Researcher: A phenylalanine stands out at this site, just before the glycine-tipped tail of the target, the small subunit of molybdopterin converting factor from Actinomycetes.

The target sequence is: MAVVTVRYWAGAKRAAGVDHEMLAADTVGRLRAVLAERPALLQLSVVASFLVDGQRAHDTTALGDGAEVDVLPPFAGG

The starting antibody Fv is: VH: EVQLVQSGAEVKKPGSSVKVSCKASGGSFRKLAISWVRQAPGQGLEWMGVIDLLFDTINYAQKFQGRVTITADESTSTAYMELSSLRSEDTAVYYCARSDEKYFNPFGLHYWGQGTLVTVSS VL: NFMLTQPHSVSESPGKTVTISCTRSSGDDIYSTVQWYQQRPGSAPTTVIYDDDERPSGVPDRFSGSIDSSSNSASLTISGLKTEDEADYYCQSNDYLSKSAVFGGGTKLTVL

Computed backbone of the complex, before any changes:
């Protein structure tokens, strides 16, 4: 299980209550599920777009240790 | 280093179209969102629309829907705004503005072009 | 769509503090942000606050932004006012569902 830095931007930062945190997940889809387990982040987890090390990502995208994941509000992902 | 350079002033007749260019330098063009904002003489700022190049989406203000077209050419790092069916009320300074790739907010207009005056008169 | 309401003008003396309000006409989504722009006469706008309360590099820390969600409002606070702060100030926000943005009507700050 990789430990990744999760960064929140724009309105996602307000929903998360922090601008970054360390979370364990080996795929973007797993990370989305981790976020969904926290009630404050459930709505965000459904609609968010993700970047992994600056690149657009899908739920199947693998996460390595030390990856930087950017969680973007719904506008950026449609 | 970050610059937005717009095309020069234009004088147009009612019913015609205008296309304003905005050349972005510095940073990665594909990561930007570029917005168009206008300001009529003595008036406030009015948002027209945005092209988000990271996610390939375009959104227009409802007021301009059907008259405005925003495009981009990655090979020249240039965004364009075209406004058709011009009226005298469209006389304004037209600004392009861009996001900062570090902050990932397409509605954050971190850097602004110098503005392009478009005058619509008969 | 929504509107942002700002006072038409505010004035205050050098060295003092001024607060410019920005009130949203209808509820926002929890993902919207507020930006503040400064425009001096004859110049393009520049950004002084983004993402509610963040300052771009080069903006003095006497500029601060805040949000009051219970009143659907935002504020720009400028402390230690200088004559160079005399400008028009615009708030701007968005609606992520409609994927749109709106500017407030602008506030003319006079430093007396």
């Amino acid at each position: 299980m990789a430990v990744v830095t999760v960064r929140y931007w724009a309105g996602a930062k307000r929903a998360a209550g922090v601008d970054h945190e360390m979370l364990a997940a080996d795929t973007v889809g797993r990370l989305r599920a981790v976020l969904a387990e926290r009630p404050a982040l459930l709505q965000l987890s459904v609609v968010a777009s993700f970047l992994v090390d600056g690149q657009r990502a899908h739920d199947t995208t693998a996460l390595g240790d030390g990856a930087e994941v950017d969680v973007l509000p719904p506008f950026a992902g449609g | 280093e970050v610059q937005l350079v717009q095309s020069g002033a234009e004088v147009k007749k009612p019913g015609s179209s205008v296309k304003v260019s905005c050349k972005a330098s510095g940073g990665s063009f594909r990561k930007l969102a570029i917005s168009w904002v206008r300001q009529a003489p003595g008036q406030g700022l009015e948002w027209m629309g945005v092209i988000d190049l990271l996610f390939d989406t375009i959104n227009y203000a409802q007021k301009f829907q059907g008259r405005v077209t925003i495009t981009a050419d990655e090979s020249t790092s240039t965004a364009y705004m075209e406004l058709s069916s011009l009226r005298s009320e469209d006389t304004a300074v037209y600004y392009c503005a861009r996001s900062d790739e570090k902050y990932f907010n397409p509605f954050g207009l971190h850097y602004w072009g110098q503005g392009t005056l478009v005058t619509v008169s008969s | 769509n929504f509107m942002l309401t700002q006072p038409h003008s505010v004035s205050e003396s050098p060295g003092k503090t001024v607060t410019i309000s920005c009130t949203r006409s209808s509820g926002d989504d929890i993902y919207s942000t507020v930006q503040w722009y400064q425009q001096r006469p004859g110049s393009a706008p520049t950004t002084v606050i983004y993402d509610d309360d963040e300052r771009p590099s080069g903006v003095p820390d006497r500029f601060s932004g805040s949000i009051d969600s219970s009143s659907n409002s935002a504020s720009l606070t400028i402390s230690g006012l200088k004559t160079e702060d005399e400008a028009d100030y615009y708030c701007q926000s968005n609606d992520y569902l409609s994927k749109s943005a709106v500017f407030g009507g602008g506030t003319k700050l006079t430093v007396l």

How do they meet?

Modeller: All structures and binding effects here come from prediction, not from laboratory measurement. With each chain numbered sequentially, that phenylalanine is target Phe75, which lies against heavy-chain Pro106 and Phe107 and light-chain Lys99. Heavy-chain Phe55 and Phe104 cover a patch around target Trp9, Leu51 and Leu72, while light-chain Tyr31 sits by target Gly11 and Leu44. Acidic antibody residues pair with target Lys13, Arg14 and Arg56.

Researcher: Is binding preserved, improved or reduced following heavy-chain I58Y/Y103H with light-chain Y31F/S32A?

Modeller: Improved, by prediction, so this becomes the working design. Heavy-chain Tyr58 reaches target Gly78, where isoleucine made no lasting contact, while His103 only grazes target Trp9. Light-chain Phe31 gives up tyrosine's hydrogen bonds but adds target Val47, plausibly suiting that nonpolar surface. Light-chain Ala32 keeps the backbone hydrogen bond to target Arg14. No single mutation can take the credit.

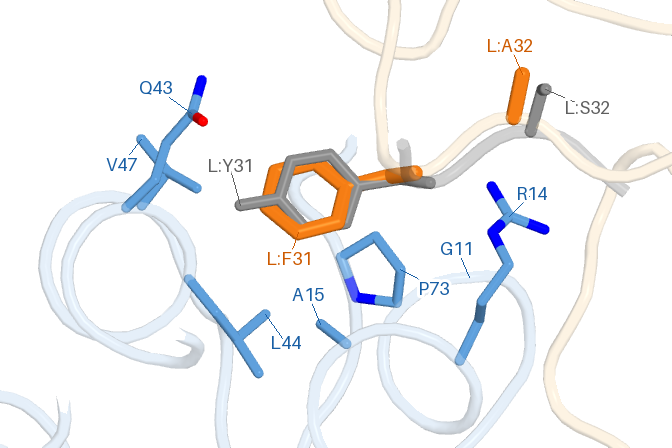
Light-chain Y31F/S32A near target Arg14, Leu44 and Val47, with old side chains gray, new ones orange and target residues blue. Here and below, any dashes link polar atoms that lie close in one sampled model; the discussion ignores those that don't recur across predictions.

Researcher: Is heavy-chain F55R with light-chain F31E an improvement over the working design?

Modeller: No, it's a large predicted step backward, and is dropped. The variant cannot be placed reliably on the target. Heavy-chain Phe55 lay against target Ser49, Arg56 and Leu72, and light-chain Phe31 against target Gln43, Leu44 and Val47. Charges probably substitute poorly for those rings, especially with one arginine facing another.

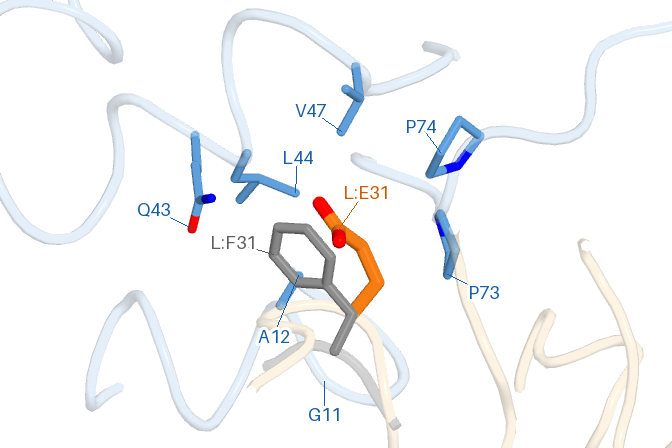
Light-chain F31E near target Gln43, Leu44 and Val47.

Researcher: How would you classify binding after heavy-chain Y58I with light-chain F31Y/A32G/P56F: increased, decreased or unchanged?

Modeller: Sharply decreased in the prediction, with no dependable binding geometry, so the working design stays. Two mutations merely restore starting residues, which casts suspicion on the others. Light-chain Gly32 may loosen the backbone that bonds to target Arg14, and light-chain Pro56, though without steady target contact, may support its loop's shape.

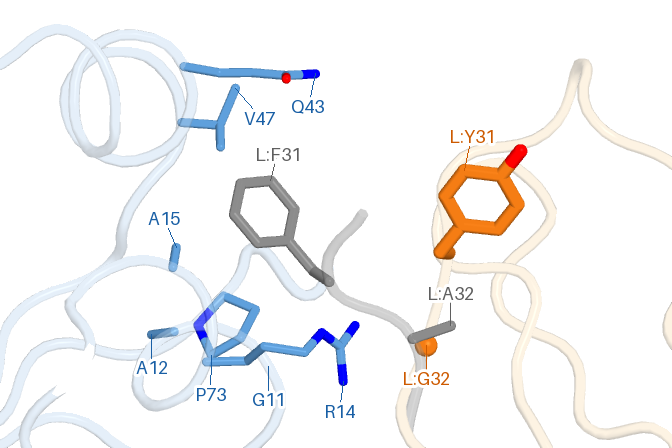
Light-chain F31Y/A32G, overlaid on the earlier design's pose, near target Gly11, Arg14 and Val47.

Researcher: Does heavy-chain T57V/K102D impair binding?

Modeller: No, predicted binding is left intact, but without a gain neither mutation is kept. Heavy-chain Val57 rests on target Phe75, which threonine only brushed, and position 102 stays at the fringe of target Trp9. Light-chain Asp51 gains a salt bridge to target Lys13, while heavy-chain Phe55 loses target Ser49, so the changes may cancel.

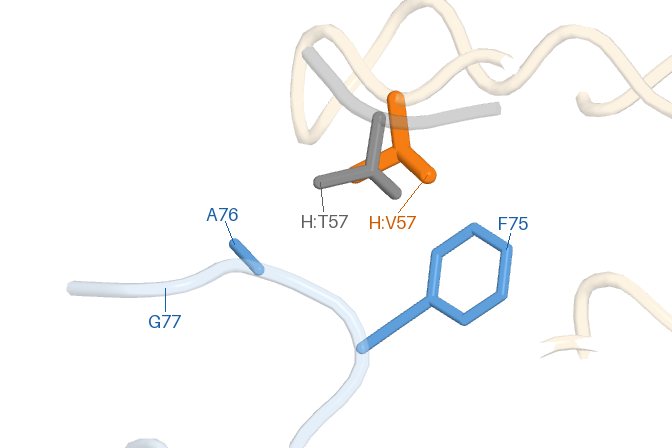
Heavy-chain T57V near target Phe75, Ala76 and Gly77.

Researcher: Does heavy-chain D56Y with light-chain I30T/F31S make the antibody bind better?

Modeller: No, it is expected to bind far worse, and is discarded. Its contacts are uncertain, but it removes the heavy-chain acid that paired with target Arg56. It also puts small polar side chains where the light chain covered target Gln43, Leu44 and Val47. Either loss could matter.

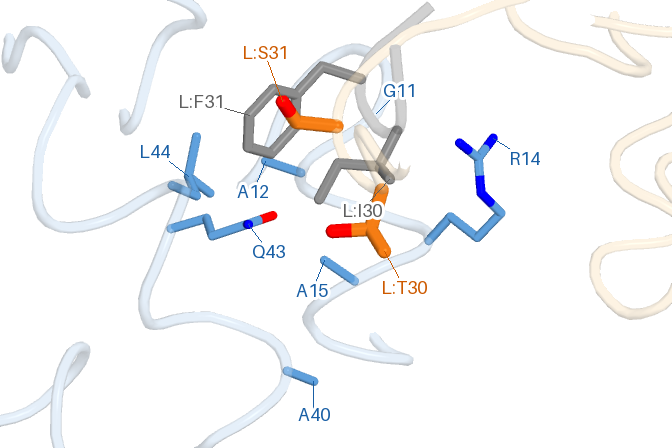
Light-chain I30T/F31S near target Arg14, Gln43 and Leu44.

Researcher: Is binding preserved, improved or reduced following heavy-chain F104K with light-chain F31Y?

Modeller: Preserved, as modelled, and the working design stands. Heavy-chain Lys104 meets target Trp9, Leu51, Asp70 and Leu72 just as phenylalanine did, perhaps using its hydrocarbon stem in place of the ring. Light-chain Tyr31 regains hydrogen bonds to the backbone of target Gly11 and Leu44 but leaves Val47. Either aromatic residue seems acceptable there.

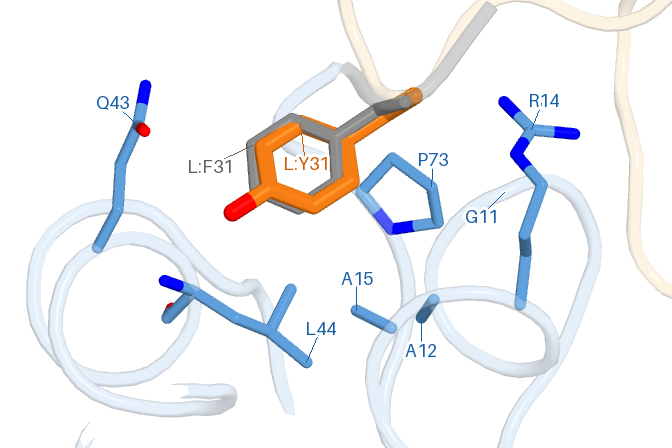
Light-chain F31Y near target Gly11, Leu44 and Pro73.

Researcher: Is light-chain T33E/D52L an improvement?

Modeller: No, it's a major setback in computed binding, and is not kept. No convincing complex emerges. Leucine cannot make light-chain Asp52's salt bridge to target Arg14, and glutamate may be too long and charged for the spot where light-chain Thr33 touched target Ala10.

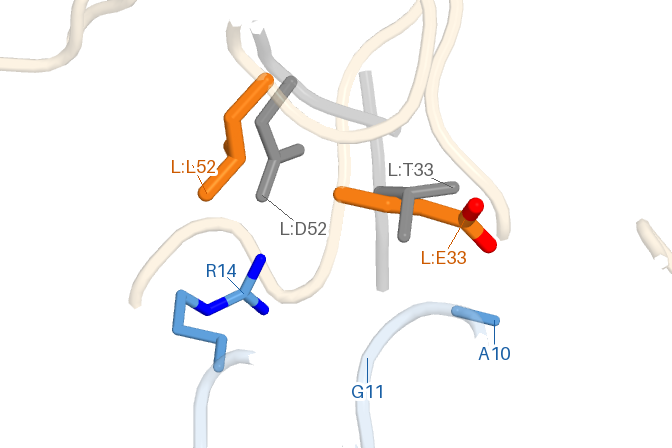
Light-chain T33E/D52L, overlaid on the earlier design's pose, near target Ala10, Gly11 and Arg14.

Researcher: Classify the effect of heavy-chain K102Y/P106L with light-chain T33E/Y96P.

Modeller: Predicted binding is greatly decreased, and the variant is set aside with its placement unresolved. It alters heavy-chain Pro106 against target Phe75, removes the light-chain ring on target Pro73, and again brings glutamate beside target Ala10. Both variants carrying T33E fare badly, which suggests a poor fit, though neither isolates it.

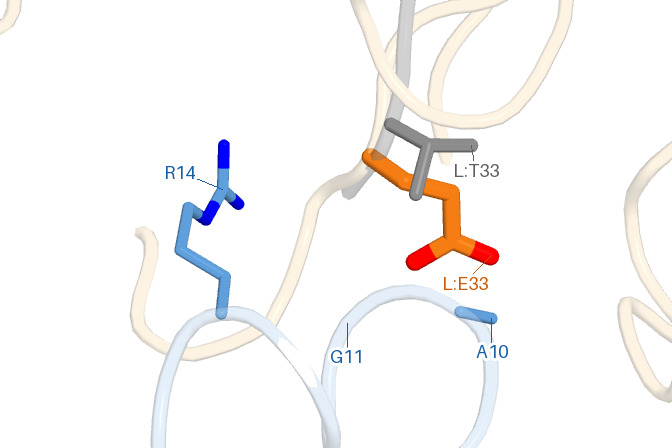
Light-chain T33E near target Ala10, Gly11 and Arg14.

Researcher: Does heavy-chain D56Q with light-chain F31Q impair binding?

Modeller: Yes, severely in the prediction, so neither carries forward. There is no trustworthy geometry to inspect, but neutral glutamine cannot keep the salt bridge to target Arg56, and probably covers target Leu44 and Val47 less well than phenylalanine.

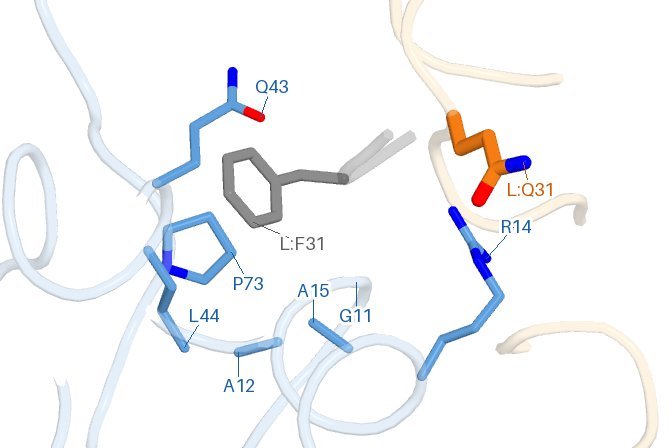
Light-chain F31Q, overlaid on the earlier design's pose, near target Gln43, Leu44 and Pro73.

Researcher: Does heavy-chain P106L with light-chain F31L/D51I make it bind better?

Modeller: No, it is modelled to bind worse, and the working design remains. Heavy-chain Leu106 still meets target Phe75, and light-chain Ile51 leans on target Ala10, which aspartate hardly reached. However, light-chain Leu31 loses target Val47, and neighbouring Ile30 loses target Gln43. Position 31 may need a ring's reach as well as hydrophobicity.

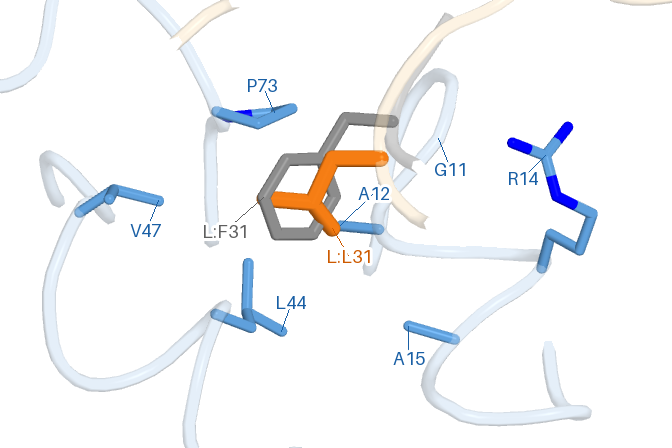
Light-chain F31L near target Leu44, Val47 and Pro73.

Researcher: Is binding preserved, improved or reduced following heavy-chain H103Y with light-chain K99G?

Modeller: Preserved, by prediction, and the pair is not adopted. Heavy-chain Tyr103 restores packing against target Trp9, while light-chain Gly99 largely gives up lysine's contact with target Phe75 and Ala76. Light-chain Tyr96 adds a backbone hydrogen bond to target Ala76. These changes may offset one another or simply matter little.

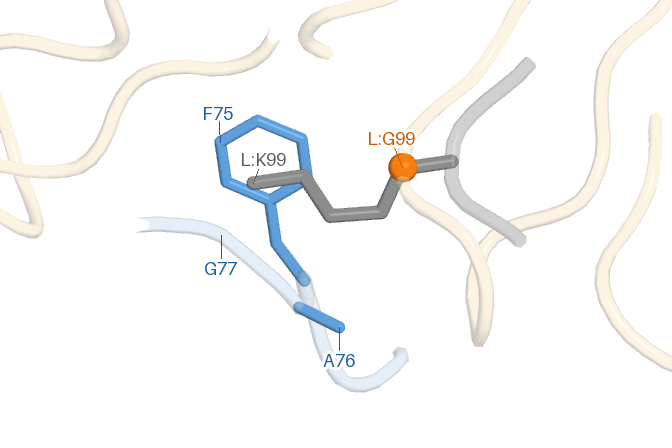
Light-chain K99G near target Phe75, Ala76 and Gly77.

Researcher: Is light-chain Y96F/K99P an improvement?

Modeller: Yes, a predicted improvement, and it becomes the working design. Light-chain Phe96 spans target Pro73 and Pro74, where tyrosine in the previous working design covered only Pro73. Aromatic faces generally sit well on proline rings. Light-chain Pro99 touches less than lysine did, yet light-chain Leu97 now reaches target Val47, and heavy-chain Asn59 hydrogen-bonds to the backbone of target Ala76. Proline may help by shaping the loop.

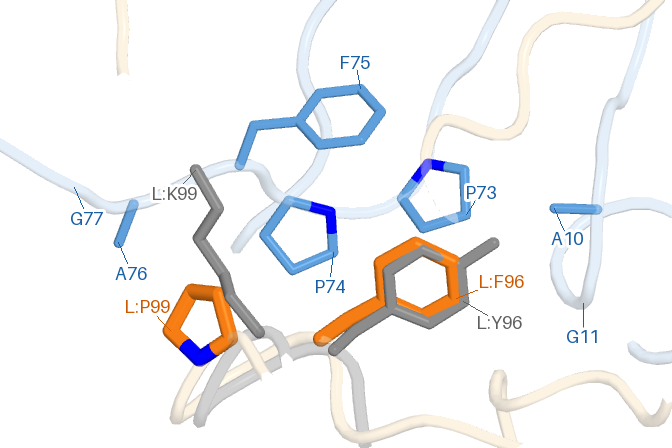
Light-chain Y96F/K99P near target Pro73, Pro74, Phe75 and Ala76.

Researcher: Is binding increased, decreased or unchanged by light-chain I30V/F96S?

Modeller: Decreased, as computed, so both are dropped. Light-chain Val30 keeps the backbone bond to target Arg14 but loses target Gln43. Light-chain Ser96 leaves target Pro73 and scarcely reaches Pro74, and the recently gained contacts with target Val47 and Ala76 vanish. The smaller side chains probably cover too little surface.

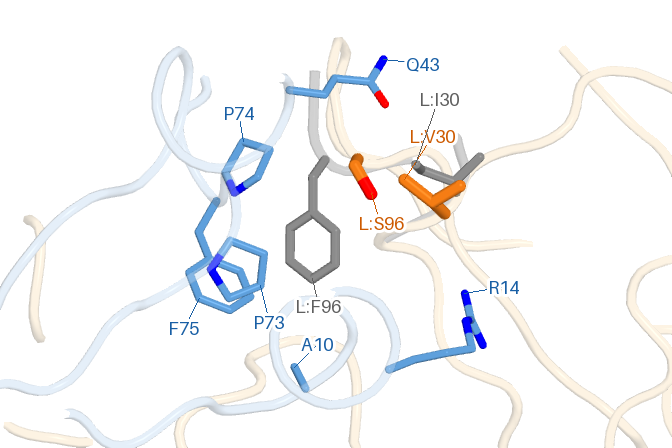
Light-chain I30V/F96S near target Arg14, Gln43, Pro73 and Pro74.

Researcher: Does heavy-chain D52N/H103D/G108A impair binding?

Modeller: No, it improves predicted binding, and all three join the working design. The contacts don't explain why. Before and after, heavy-chain position 52 only skims target Phe75, position 103 only skims target Trp9, and position 108 has no consistent partner on the target.

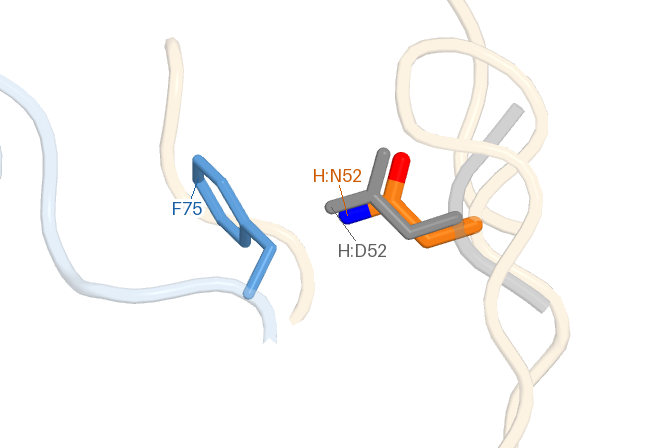
Heavy-chain D52N near target Phe75.

Researcher: Does heavy-chain F104R with light-chain I30L/D51L/P99F make it bind better?

Modeller: No, expected binding falls, and none is kept. Heavy-chain Arg104 holds target Trp9 and Leu72 but loses Leu51 and Asp70. Light-chain Leu30 shifts to target Gln43 and Leu44, giving up the bond to Arg14. Light-chain Leu51 presses on target Ala10 and Lys13, and the salt bridge from light-chain Glu54 to that lysine disappears. Light-chain Phe99 gains target Phe75, but added nonpolar contact apparently does not repay the losses.

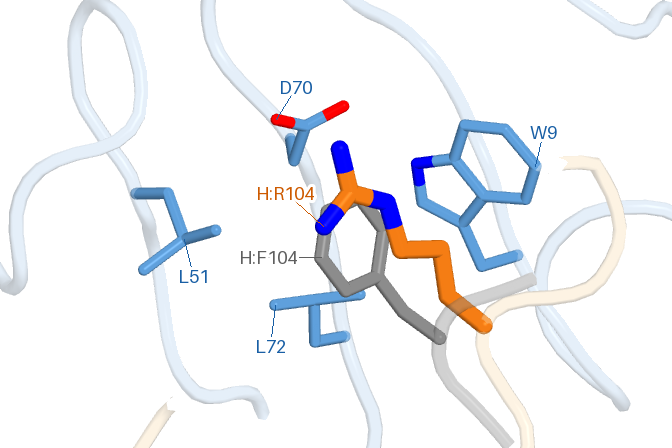
Heavy-chain F104R near target Trp9, Leu51, Asp70 and Leu72.

Researcher: Is binding preserved, improved or reduced following heavy-chain F104H with light-chain L97S?

Modeller: Improved in the prediction, and both carry forward. Heavy-chain His104 keeps target Trp9, Asp70 and Leu72, while heavy-chain Leu54 takes over target Leu51. A polar ring may suit this partly acidic patch. Light-chain Ser97 lets go of target Val47, and heavy-chain Asn59 loses its bond to target Ala76, so neither contact looks essential. Light-chain Pro99 now meets target Phe75.

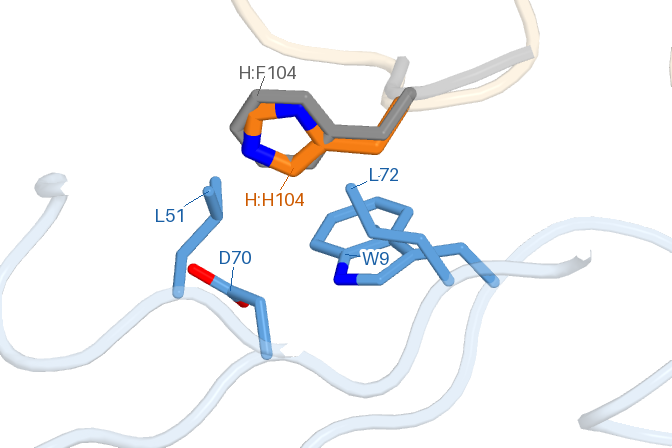
Heavy-chain F104H near target Trp9, Leu51, Asp70 and Leu72.

Researcher: Is heavy-chain K31R/N105D an improvement over the working design?

Modeller: Yes, modelled binding improves, and both are kept. Heavy-chain Arg31 hydrogen-bonds to the backbone of target Gly54, where lysine had no stable contact, perhaps through arginine's longer reach. Heavy-chain Asp105 rests on target Ala10 as asparagine did, and light-chain Ile30 gains target Leu44. The two mutations' shares cannot be separated.

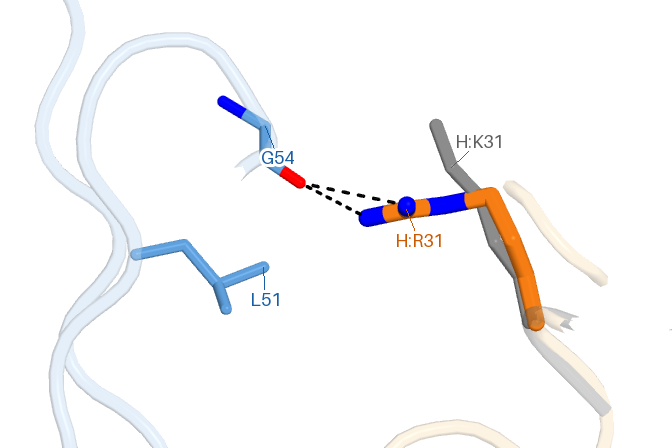
Heavy-chain K31R near target Leu51 and Gly54.

Researcher: Which design is best overall?

Modeller: That last variant, predicted to bind far better than the start, with a confidently modelled interface. It carries heavy-chain K31R/D52N/I58Y/Y103D/F104H/N105D/G108A and light-chain Y31F/S32A/Y96F/L97S/K99P.

Its sequence is: VH: EVQLVQSGAEVKKPGSSVKVSCKASGGSFRRLAISWVRQAPGQGLEWMGVINLLFDTYNYAQKFQGRVTITADESTSTAYMELSSLRSEDTAVYYCARSDEKDHDPFALHYWGQGTLVTVSS VL: NFMLTQPHSVSESPGKTVTISCTRSSGDDIFATVQWYQQRPGSAPTTVIYDDDERPSGVPDRFSGSIDSSSNSASLTISGLKTEDEADYYCQSNDFSSPSAVFGGGTKLTVL

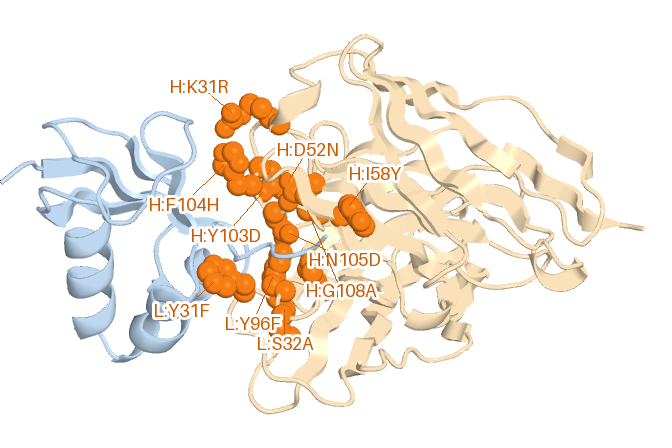
The whole final complex, with the target pale blue, the antibody pale orange and side chains that differ from the start as orange spheres.

Researcher: What does this target want from a binder?

Modeller: The predictions favor rings on its nonpolar surfaces. That means an aromatic at light-chain 31 against target Leu44 and Val47, light-chain Phe96 over target Pro73 and Pro74, and heavy-chain Phe55, Pro106 and Phe107 around target Phe75. Heavy-chain 104 accepts some polarity beside target Trp9 and Asp70, with histidine in the best design.

Around that core, they favor light-chain acids at 52 and 54 facing target Arg14 and Lys13, and backbone bonds from light-chain Ile30 and Ala32 to target Arg14. Heavy-chain Arg31 and Tyr58 extend the interface to target Gly54 and Gly78.

They disfavor nonaromatic residues at light-chain 31 and 96, glutamate at light-chain 33, and trading the light-chain acids for hydrophobic residues. Variants replacing heavy-chain Phe55 or Asp56 also fare badly, although the final interface lacks the Asp56 salt bridge. Every variant combines mutations, so each preference remains an inference.